The binder covered a patch of a cyclic phosphodiesterase-like protein from a marine metagenome, formed by two helices and neighbouring loops. Phenylalanines and an isoleucine gave this surface a hydrophobic part, with polar and charged side chains alongside.

Target sequence: MSFSAWLIPEEKHSGQLQELINRLSQENNSSEFPPHCSLLTQIQNFSAIPIEKIDFFCSHTKTVKLNILNIMGGDTLYKSLYIQFIRDDSILEFQQIFSNLFKNREPYRFDPHLSLMYKIVSAEKQKRIISEISLPDHINFDCISIVNTGEIIEGWEIVHNQKLSE

The starting minibinder, 75 residues long: KKLSPEEREKYLKEILKAFSLDDPEYLDNDDFFTARFIENFGRRLSGEYGEAFLEAFREFQGNPEEFRKYLKELL

The predicted pose of the binder on its target:
């Protein structure tokens, strides 16, 4: 079992992002997935997830604005084509505080990004795809979700949602 | 800016609990609990919680060690 904690885009962003993810996935024969920015991954058991603390965290925390740096290509499956967000201290500290709600977990190297496609393709194809995408300056996130992220992407299931405040 | 001392302490205790900042590894970590962290964190808090947290910090003239010591006494 492998659980993740995700920041979820506001509705006004998520529709357009989902359409983009679906188009790229269909064009490249890869699995579709919900738009998200991972805060934590590889949480082994649901019993290790502090649901009450997460809900309390969300009720006292504003919605999150992440400024887009650019779209990047990578060489790993789950980070192969993605929106890179600017790594300012505020978002890094946000993630650190959130992660401290969890006890005895493996270290996670947080790099704020939102994947657009789970398919490793050539650098030339990455550049072509990137040149065709238009994005706003930022994405607002208003929810934290706990997700069962198993090996089969189509079986990924949100098991808990909590809205951030305001 | 018009919080009574009692209201402010109530909000501060709730913040410490909500974000697990009552953990000694946090409050005793000088490299983590800096003035920059305190200001960034306070700005992310919703509504009057943010105002209470930042007003309290300013009362200690932005000194993170004195503010951290005060927070530990609230616990």
């Amino acid at each position: 079992m492998s659980f993740s904690a995700w920041l979820i885009p506001e509705e006004k962003h998520s529709g357009q992002l989902q359409e983009l993810i679906n188009r790229l996935s269909q064009e490249n024969n890869s699995s579709e997935f919900p738009p998200h920015c991972s805060l934590l991954t590889q949480i082994q058991n649901f019993s290790a997830i502090p649901i009450e603390k997460i809900d309390f965290f969300c009720s006292h925390t504003k919605t999150v604005k992440l400024n887009i740096l650019n779209i990047m290509g990578g060489d790993t499956l789950y980070k192969s084509l993605y929106i890179q967000f600017i790594r300012d201290d505020s978002i890094l500290e946000f993630q650190q505080i959130f992660s401290n709600l969890f006890k005895n977990r493996e270290p996670y190297r947080f790099d704020p990004h939102l994947s657009l496609m789970y398919k490793i393709v050539s650098a030339e194809k990455q550049k072509r795809i990137i040149s065709e995408i238009s994005l706003p300056d930022h994405i607002n996130f208003d929810c934290i979700s706990i997700v069962n992220t198993g090996e089969i992407i189509e079986g990924w299931e949100i098991v808990h949602n909590q809205k951030l405040s305001e | 800016k018009k919080l009574s001392p009692e209201e402010r302490e109530k909000y501060l205790k709730e913040i410490l609990k909500a974000f697990s900042l009552d953990d000694p590894e946090y409050l005793d970590n000088d490299d983590f609990f800096t003035a920059r962290f305190i200001e960034n964190f306070g700005r992310r808090l919703s509504g009057e919680y943010g105002e209470a947290f930042l007003e309290a910090f300013r009362e200690f003239q932005g000194n993170p060690e004195e503010f951290r010591k005060y927070l530990k006494e609230l616990l």

All structures and binding changes here came from computational prediction, and none was measured.

At the start, the binder's first helix laid Phe19 against target Phe57, His60 and Ile97. Its third helix brought Phe37 and Phe41 to the same isoleucine, while binder Arg44 and Ser46 made main-chain hydrogen bonds with target Lys62 and His60, respectively. Each round mutated the current lead, meaning the best binder so far.

In the first round, the E14Q+Y26H variant was predicted to bind the target less well than the starting design. Binder Glu14 had rested on target Phe56, and binder Tyr26 had both packed against and hydrogen-bonded to target Asn100. The variant could not be placed reliably, and neither mutation could be blamed alone. The starting design stayed.

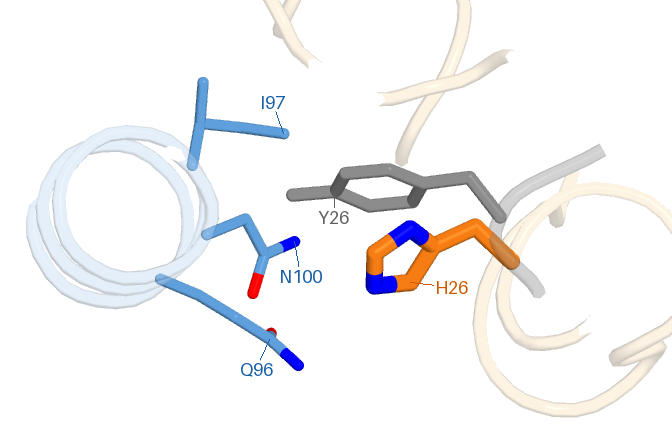
Y26H beside target Gln96, Ile97 and Asn100, with the old side chain in gray, the new in orange and the target's residues in blue. Each close-up shows one of several predicted models, with close polar atoms joined by dashes; the text counts only contacts that most of the models share.

With A18E, predicted target engagement improved greatly. This first-helix position lay against target Phe56 both before and after, and neighbouring binder Lys17 gained a backbone hydrogen bond to target Lys53. Glutamate may have offered the ring more aliphatic surface and the lysine a favorable nearby charge, though no salt bridge appeared. This variant became the current lead.

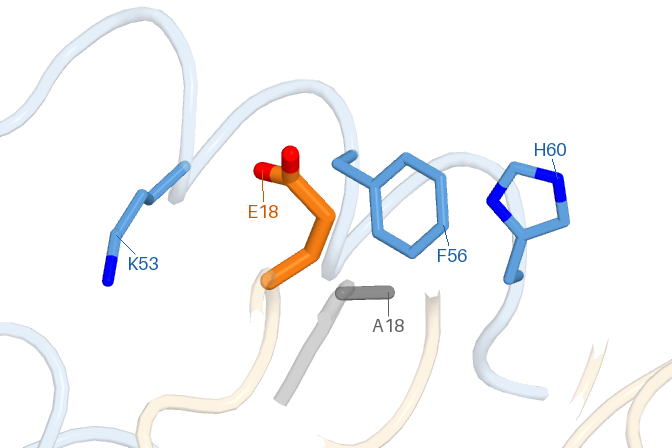
A18E with target Lys53, Phe56 and His60.

The effect of E14R+S46T on modelled binding, judged against the current lead, was a reduction. Binder Arg14 reached target Phe56, where the glutamate now had no steady contact. In the loop after the third helix, binder Thr46 kept the main-chain bond to target His60 and packed more widely, but lost serine's hydrogen bond to target Ser165. Binder Arg36 also let go of target Asp89 and Glu93. The extra packing apparently did not repay these losses, and both mutations were dropped.

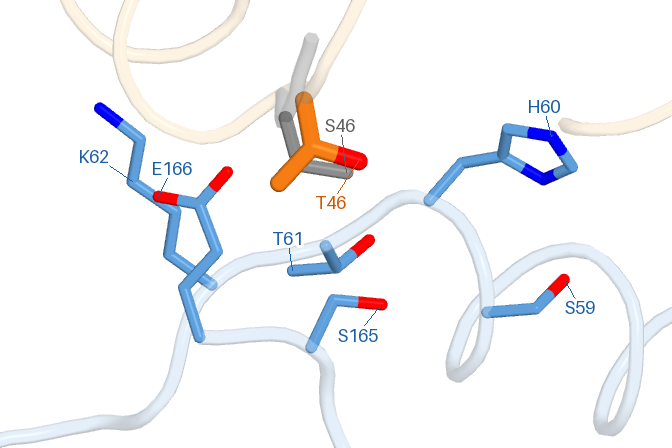
S46T among target His60, Lys62, Ser165 and Glu166.

The F19D variant was predicted to bind far worse. Binder Phe19 had been sitting against target Phe56, Phe57 and Ile97, and with aspartate no dependable binding mode emerged. A short carboxylate would presumably leave that hydrophobic space unfilled and be costly to strip of water. The current lead stood.

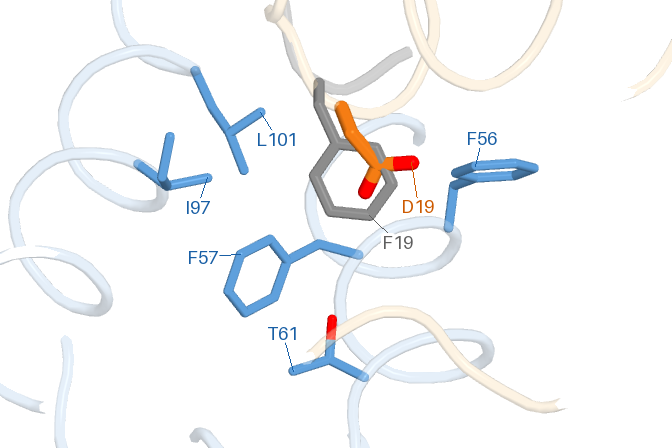
F19D, overlaid on the earlier design's pose, with target Phe56, Phe57 and Ile97.

For R44M, computed engagement fell sharply. On the third helix, binder Arg44 had packed against target Phe94 and hydrogen-bonded to both the side chain and backbone of target Ser90. The variant's placement was uncertain, but methionine can mimic only arginine's greasy stem, suggesting that the polar tip mattered. Arginine was retained.

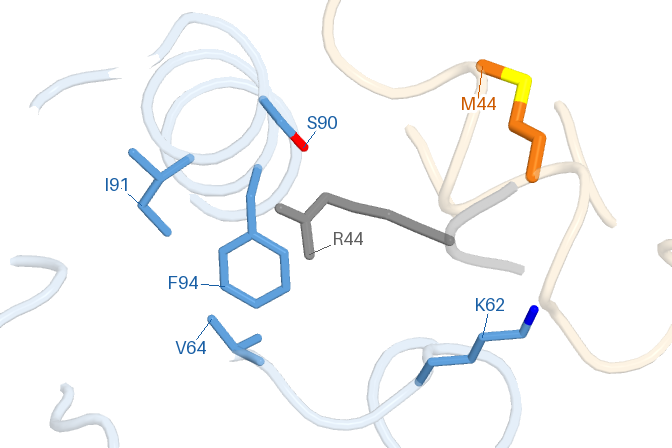
R44M, superposed on the earlier design's pose, with target Lys62, Ser90 and Phe94.

Judged against the current lead, E18Q+L21P brought a large reduction in predicted binding. Binder Glu18 had leaned on target Phe56, while binder Leu21, in the following loop, only grazed target Ile97. No convincing complex formed. Either the lost charge or proline's constraint on the backbone could have been responsible, and neither was kept.

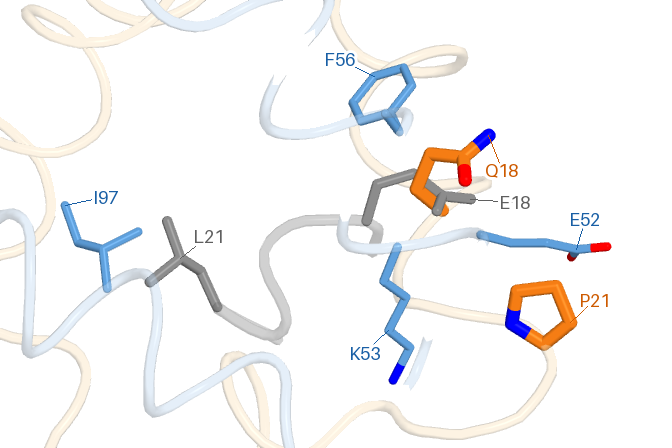
E18Q+L21P with target Glu52, Lys53, Phe56 and Ile97.

The S20N+N40R variant was predicted to bind better. In the binder loop, Asn20 preserved serine's hydrogen bond to target Lys53 and added packing and hydrogen bonds at target Asn100. On the third helix, binder Arg40 replaced a hydrogen bond to target Glu93 with salt bridges to both Asp89 and Glu93, taking them over from binder Arg36. A long cation seemed well suited to that acidic pair, although either mutation might have supplied the gain. Both were carried forward.

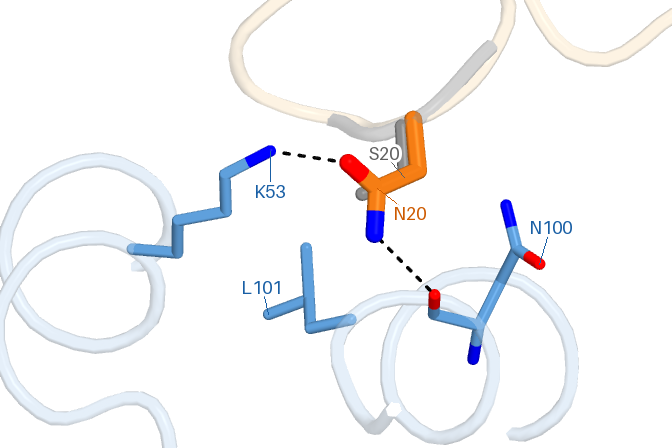
S20N with target Lys53, Asn100 and Leu101.

With F19W, modelled engagement was greatly reduced relative to the current lead. Tryptophan kept phenylalanine's contacts and also reached target Leu101, but binder Asn20 stopped packing against target Asn100, and binder Phe32 left target Ile97. The larger ring may have crowded the site and shifted its neighbours. It was not adopted.

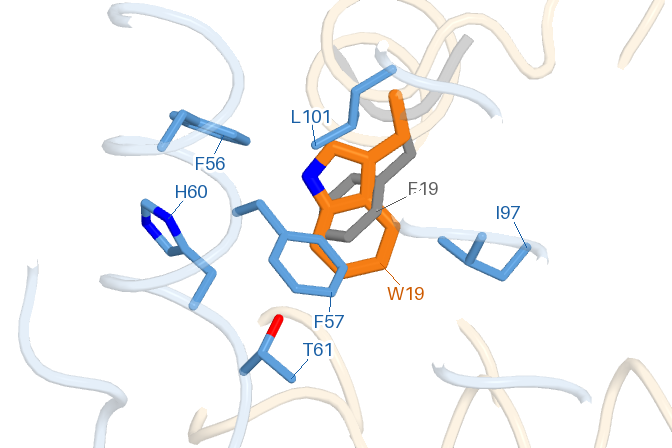
F19W among target Phe56, Phe57, Ile97 and Leu101.

The effect of F19Y+Y26F on predicted binding was an improvement. Binder Tyr19 retained the ring packing, and its hydrogen bonding moved from target Asn100 to Thr61 and the His60 backbone. On the second helix, binder Phe26 gave up hydrogen bonds to target Asn100 and Arg105 but lay across Gln96, Ile97 and Asn100, while binder Asp23 picked up a bond to that asparagine. Adding one hydroxyl and removing another plausibly suited both sites, though their shares were not separated. This became the current lead.

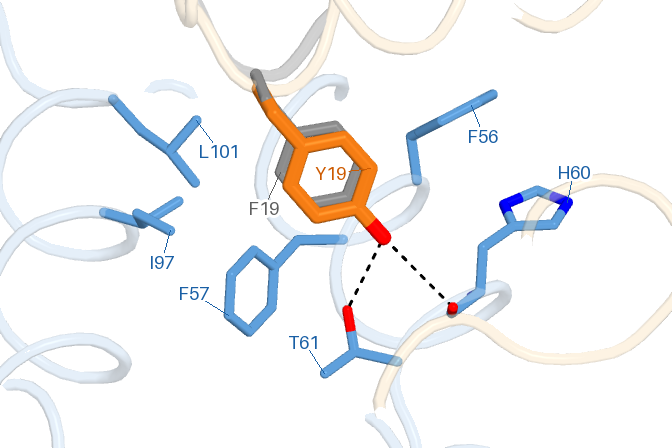
F19Y with target Phe56, Phe57, His60, Thr61 and Ile97.

The F37L+L45R variant was computed to bind much more weakly. Binder Phe37 had covered target Glu93 and Ile97, whereas binder Leu45, just past the third helix, merely brushed target His60 and Lys62. With no trustworthy pose and two changes, the smaller side chain could not be disentangled from the added charge. Both were discarded.

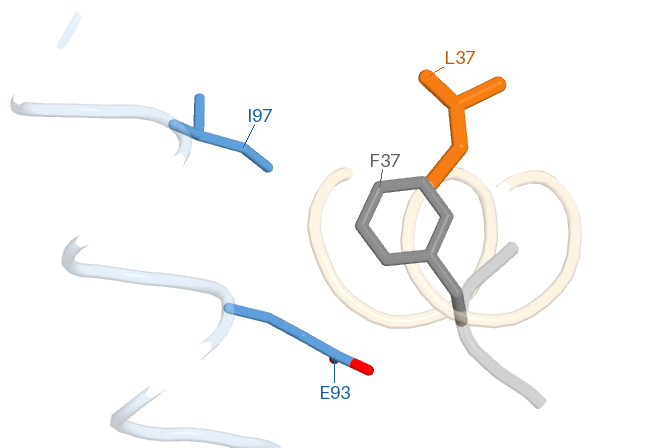
F37L, overlaid on the earlier design's pose, with target Glu93 and Ile97.

For F26Q, predicted engagement dropped far below that of the current lead. Glutamine hydrogen-bonded to target Asn100 but surrendered the ring's packing on Gln96, Ile97 and Asn100. Binder Tyr19 and Asp23 also lost their respective bonds to target His60 and Asn100. This position seemed to need a broad ring face more than a polar group, and phenylalanine stayed.

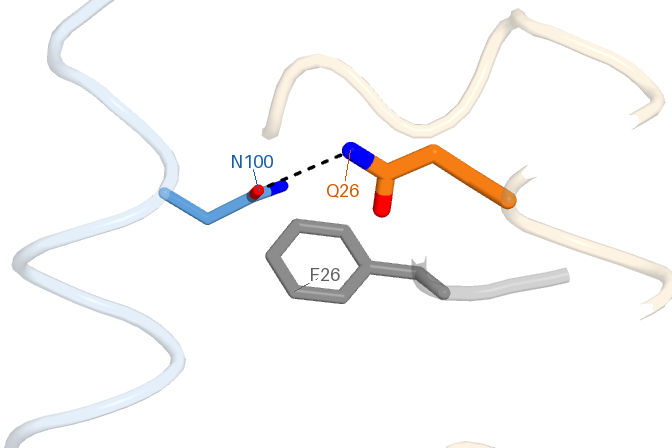
F26Q beside target Asn100, with the old binder superposed on the new pose.

Against the current lead, R40Y caused a large loss of modelled binding. Tyrosine packed against target Ser90, Glu93, Phe94 and Ile97 and bonded to the serine's backbone, but arginine's salt bridges disappeared. Binder Arg36 regained target Asp89, while binder Tyr19, Asp23 and Phe26 each lost contact elsewhere. Local packing was apparently a poor substitute for charge pairing, so arginine remained.

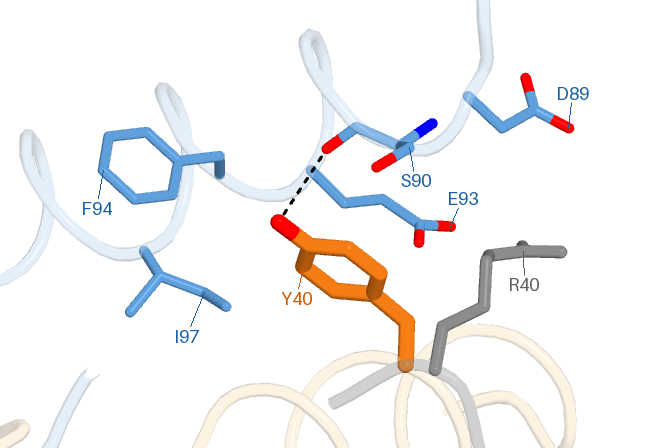
R40Y with target Asp89, Ser90, Glu93, Phe94 and Ile97.

The R44E variant was predicted to bind far worse and was set aside. Binder Arg44 had lain against target Thr61 and Phe94 while bonding to Ser90 and the Lys62 backbone; glutamate gave no settled pose. Its side chain is shorter, oppositely charged and unable to donate hydrogen bonds, which, with the methionine result, pointed to a need for the guanidinium group.

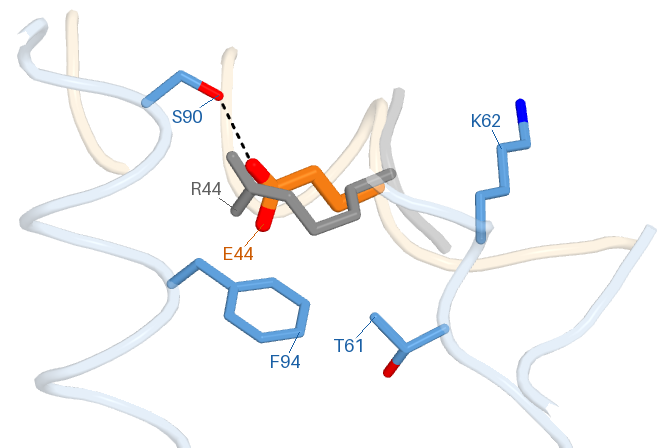
R44E with target Thr61, Lys62, Ser90 and Phe94.

With F37Y+Y49Q, computed engagement was much reduced, and the current lead held. Binder Phe37 had contacted target Glu93 and Ile97, and binder Tyr49, on the fourth helix, target Phe56 and His60. The variant could not be positioned with confidence, leaving open whether the added hydroxyl, the lost ring or both did the damage.

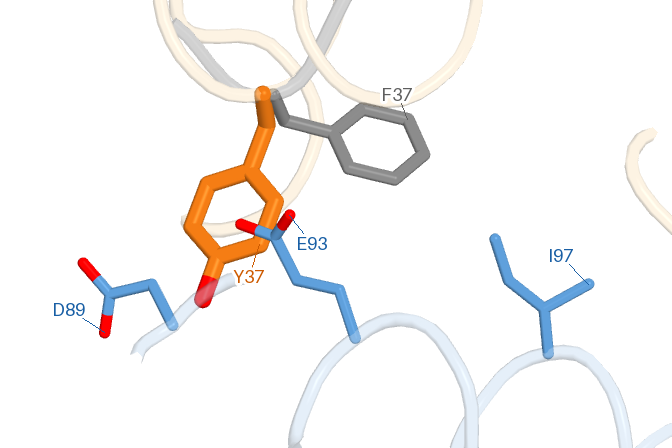
F37Y, laid over the earlier design's pose, with target Asp89, Glu93 and Ile97.

The effect of E14R+D23L on predicted binding was a reduction. Binder Arg14 settled against target Phe56, which glutamate had hardly reached, but in the loop binder Leu23 lost aspartate's hydrogen bond to target Asn100 and found no lasting partner. Binder Phe26 also slipped off target Ile97. The pair was rejected, though E14R, again accompanied, could not be judged alone.

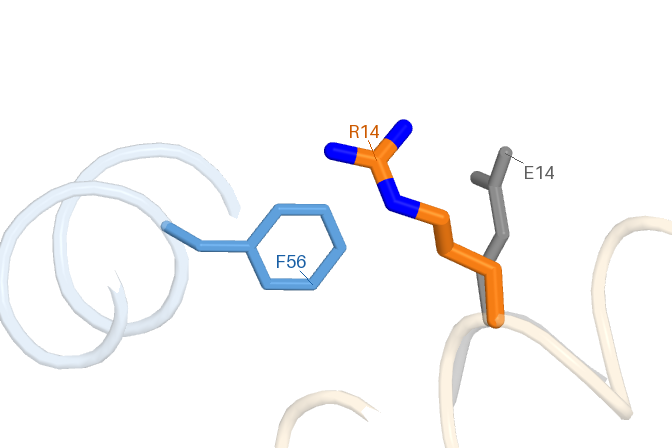
E14R next to target Phe56.

The Y49Q variant was predicted to bind much less well. Glutamine still touched target His60 but no longer Phe56, and binder Tyr19, Asp23 and Arg44 lost contacts too. This mutation was therefore harmful without F37Y, perhaps because the ring both covered the target phenylalanine and steadied the wider interface. Tyrosine was kept.

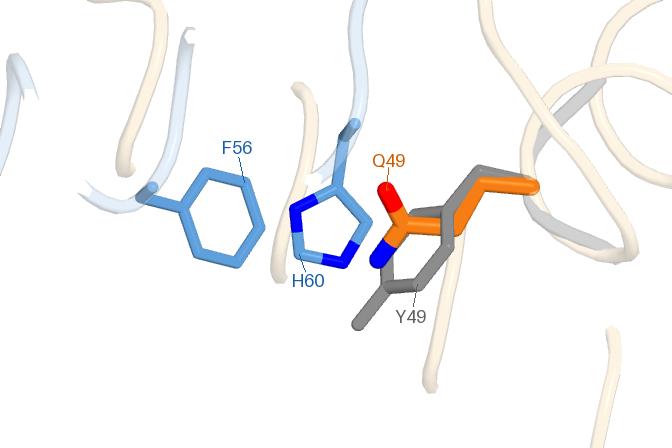
Y49Q with target Phe56 and His60.

For Y19Q+D23P, modelled engagement fell steeply, and neither mutation was retained. The pair removed the binder ring that had met target Phe56, Phe57 and Ile97, along with the aspartate bonded to target Asn100, and no reliable arrangement emerged. Losing the ring was a likely cause given F19D, but proline could also have distorted the loop.

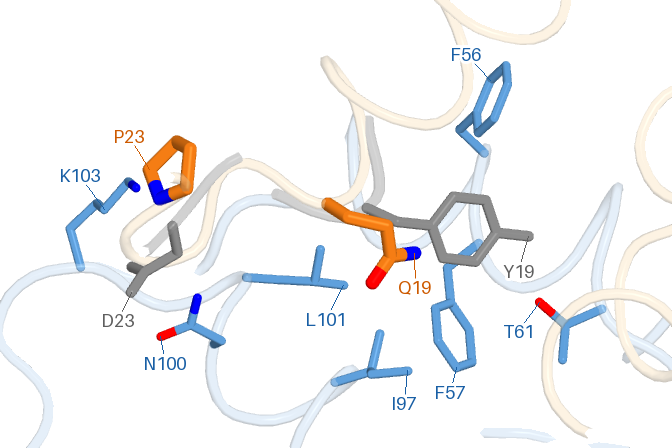
Y19Q+D23P, overlaid on the earlier design's pose, with target Phe56, Phe57, Thr61, Ile97 and Asn100.

Judged against the current lead, L45D produced a large reduction in predicted binding and was dropped. Binder Leu45 had only skimmed target His60 and Lys62, yet the variant had no well-defined pose. Such light contacts did not explain the result; leucine may have supported the binder's own loop, which would also fit the earlier variant carrying L45R.

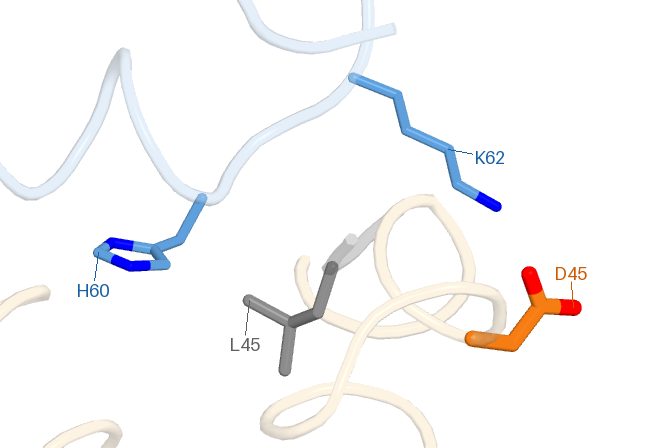
L45D, superposed on the earlier design's pose, with target His60 and Lys62.

The best design overall came from the ninth round, carried A18E+F19Y+S20N+Y26F+N40R, and was predicted to bind far better than the start.

Its sequence: KKLSPEEREKYLKEILKEYNLDDPEFLDNDDFFTARFIERFGRRLSGEYGEAFLEAFREFQGNPEEFRKYLKELL

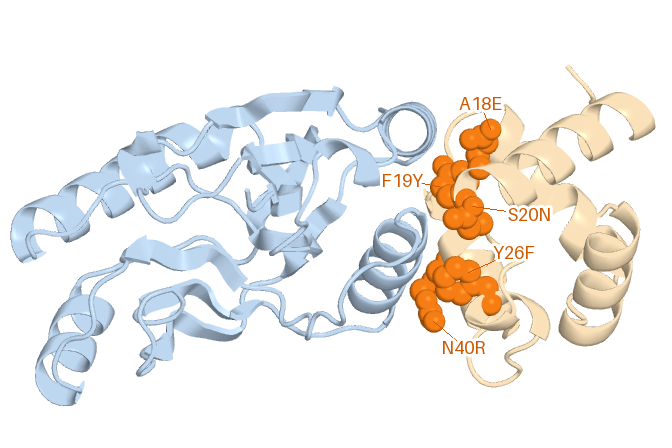
The whole final complex, with the target in pale blue, the binder in pale orange and side chains differing from the start as orange spheres.

Overall, the predictions favored well-fitted aromatic rings over the target's Phe56, Phe57 and Ile97. Binder position 19 suited phenylalanine or tyrosine, with Tyr19 and Phe26 the best pairing tried, and position 49 preferred its tyrosine against target Phe56 and His60. Binder Phe37 and Phe41 completed the cover of target Ile97, although neither was tested alone.

Around these rings, they favored binder Glu18 beside target Phe56, Arg40 facing target Asp89 and Glu93, and Arg44 reaching target Ser90. Binder Asn20 and Asp23 supplied hydrogen bonds to target Asn100, and the binder's main chain at 44 and 46 paired with target Lys62 and His60. The changes to avoid, by these predictions, were tryptophan or aspartate at binder position 19, glutamine in place of the rings at 26 or 49, loss of either arginine, and a charge at 45, even where a replacement added contacts of its own.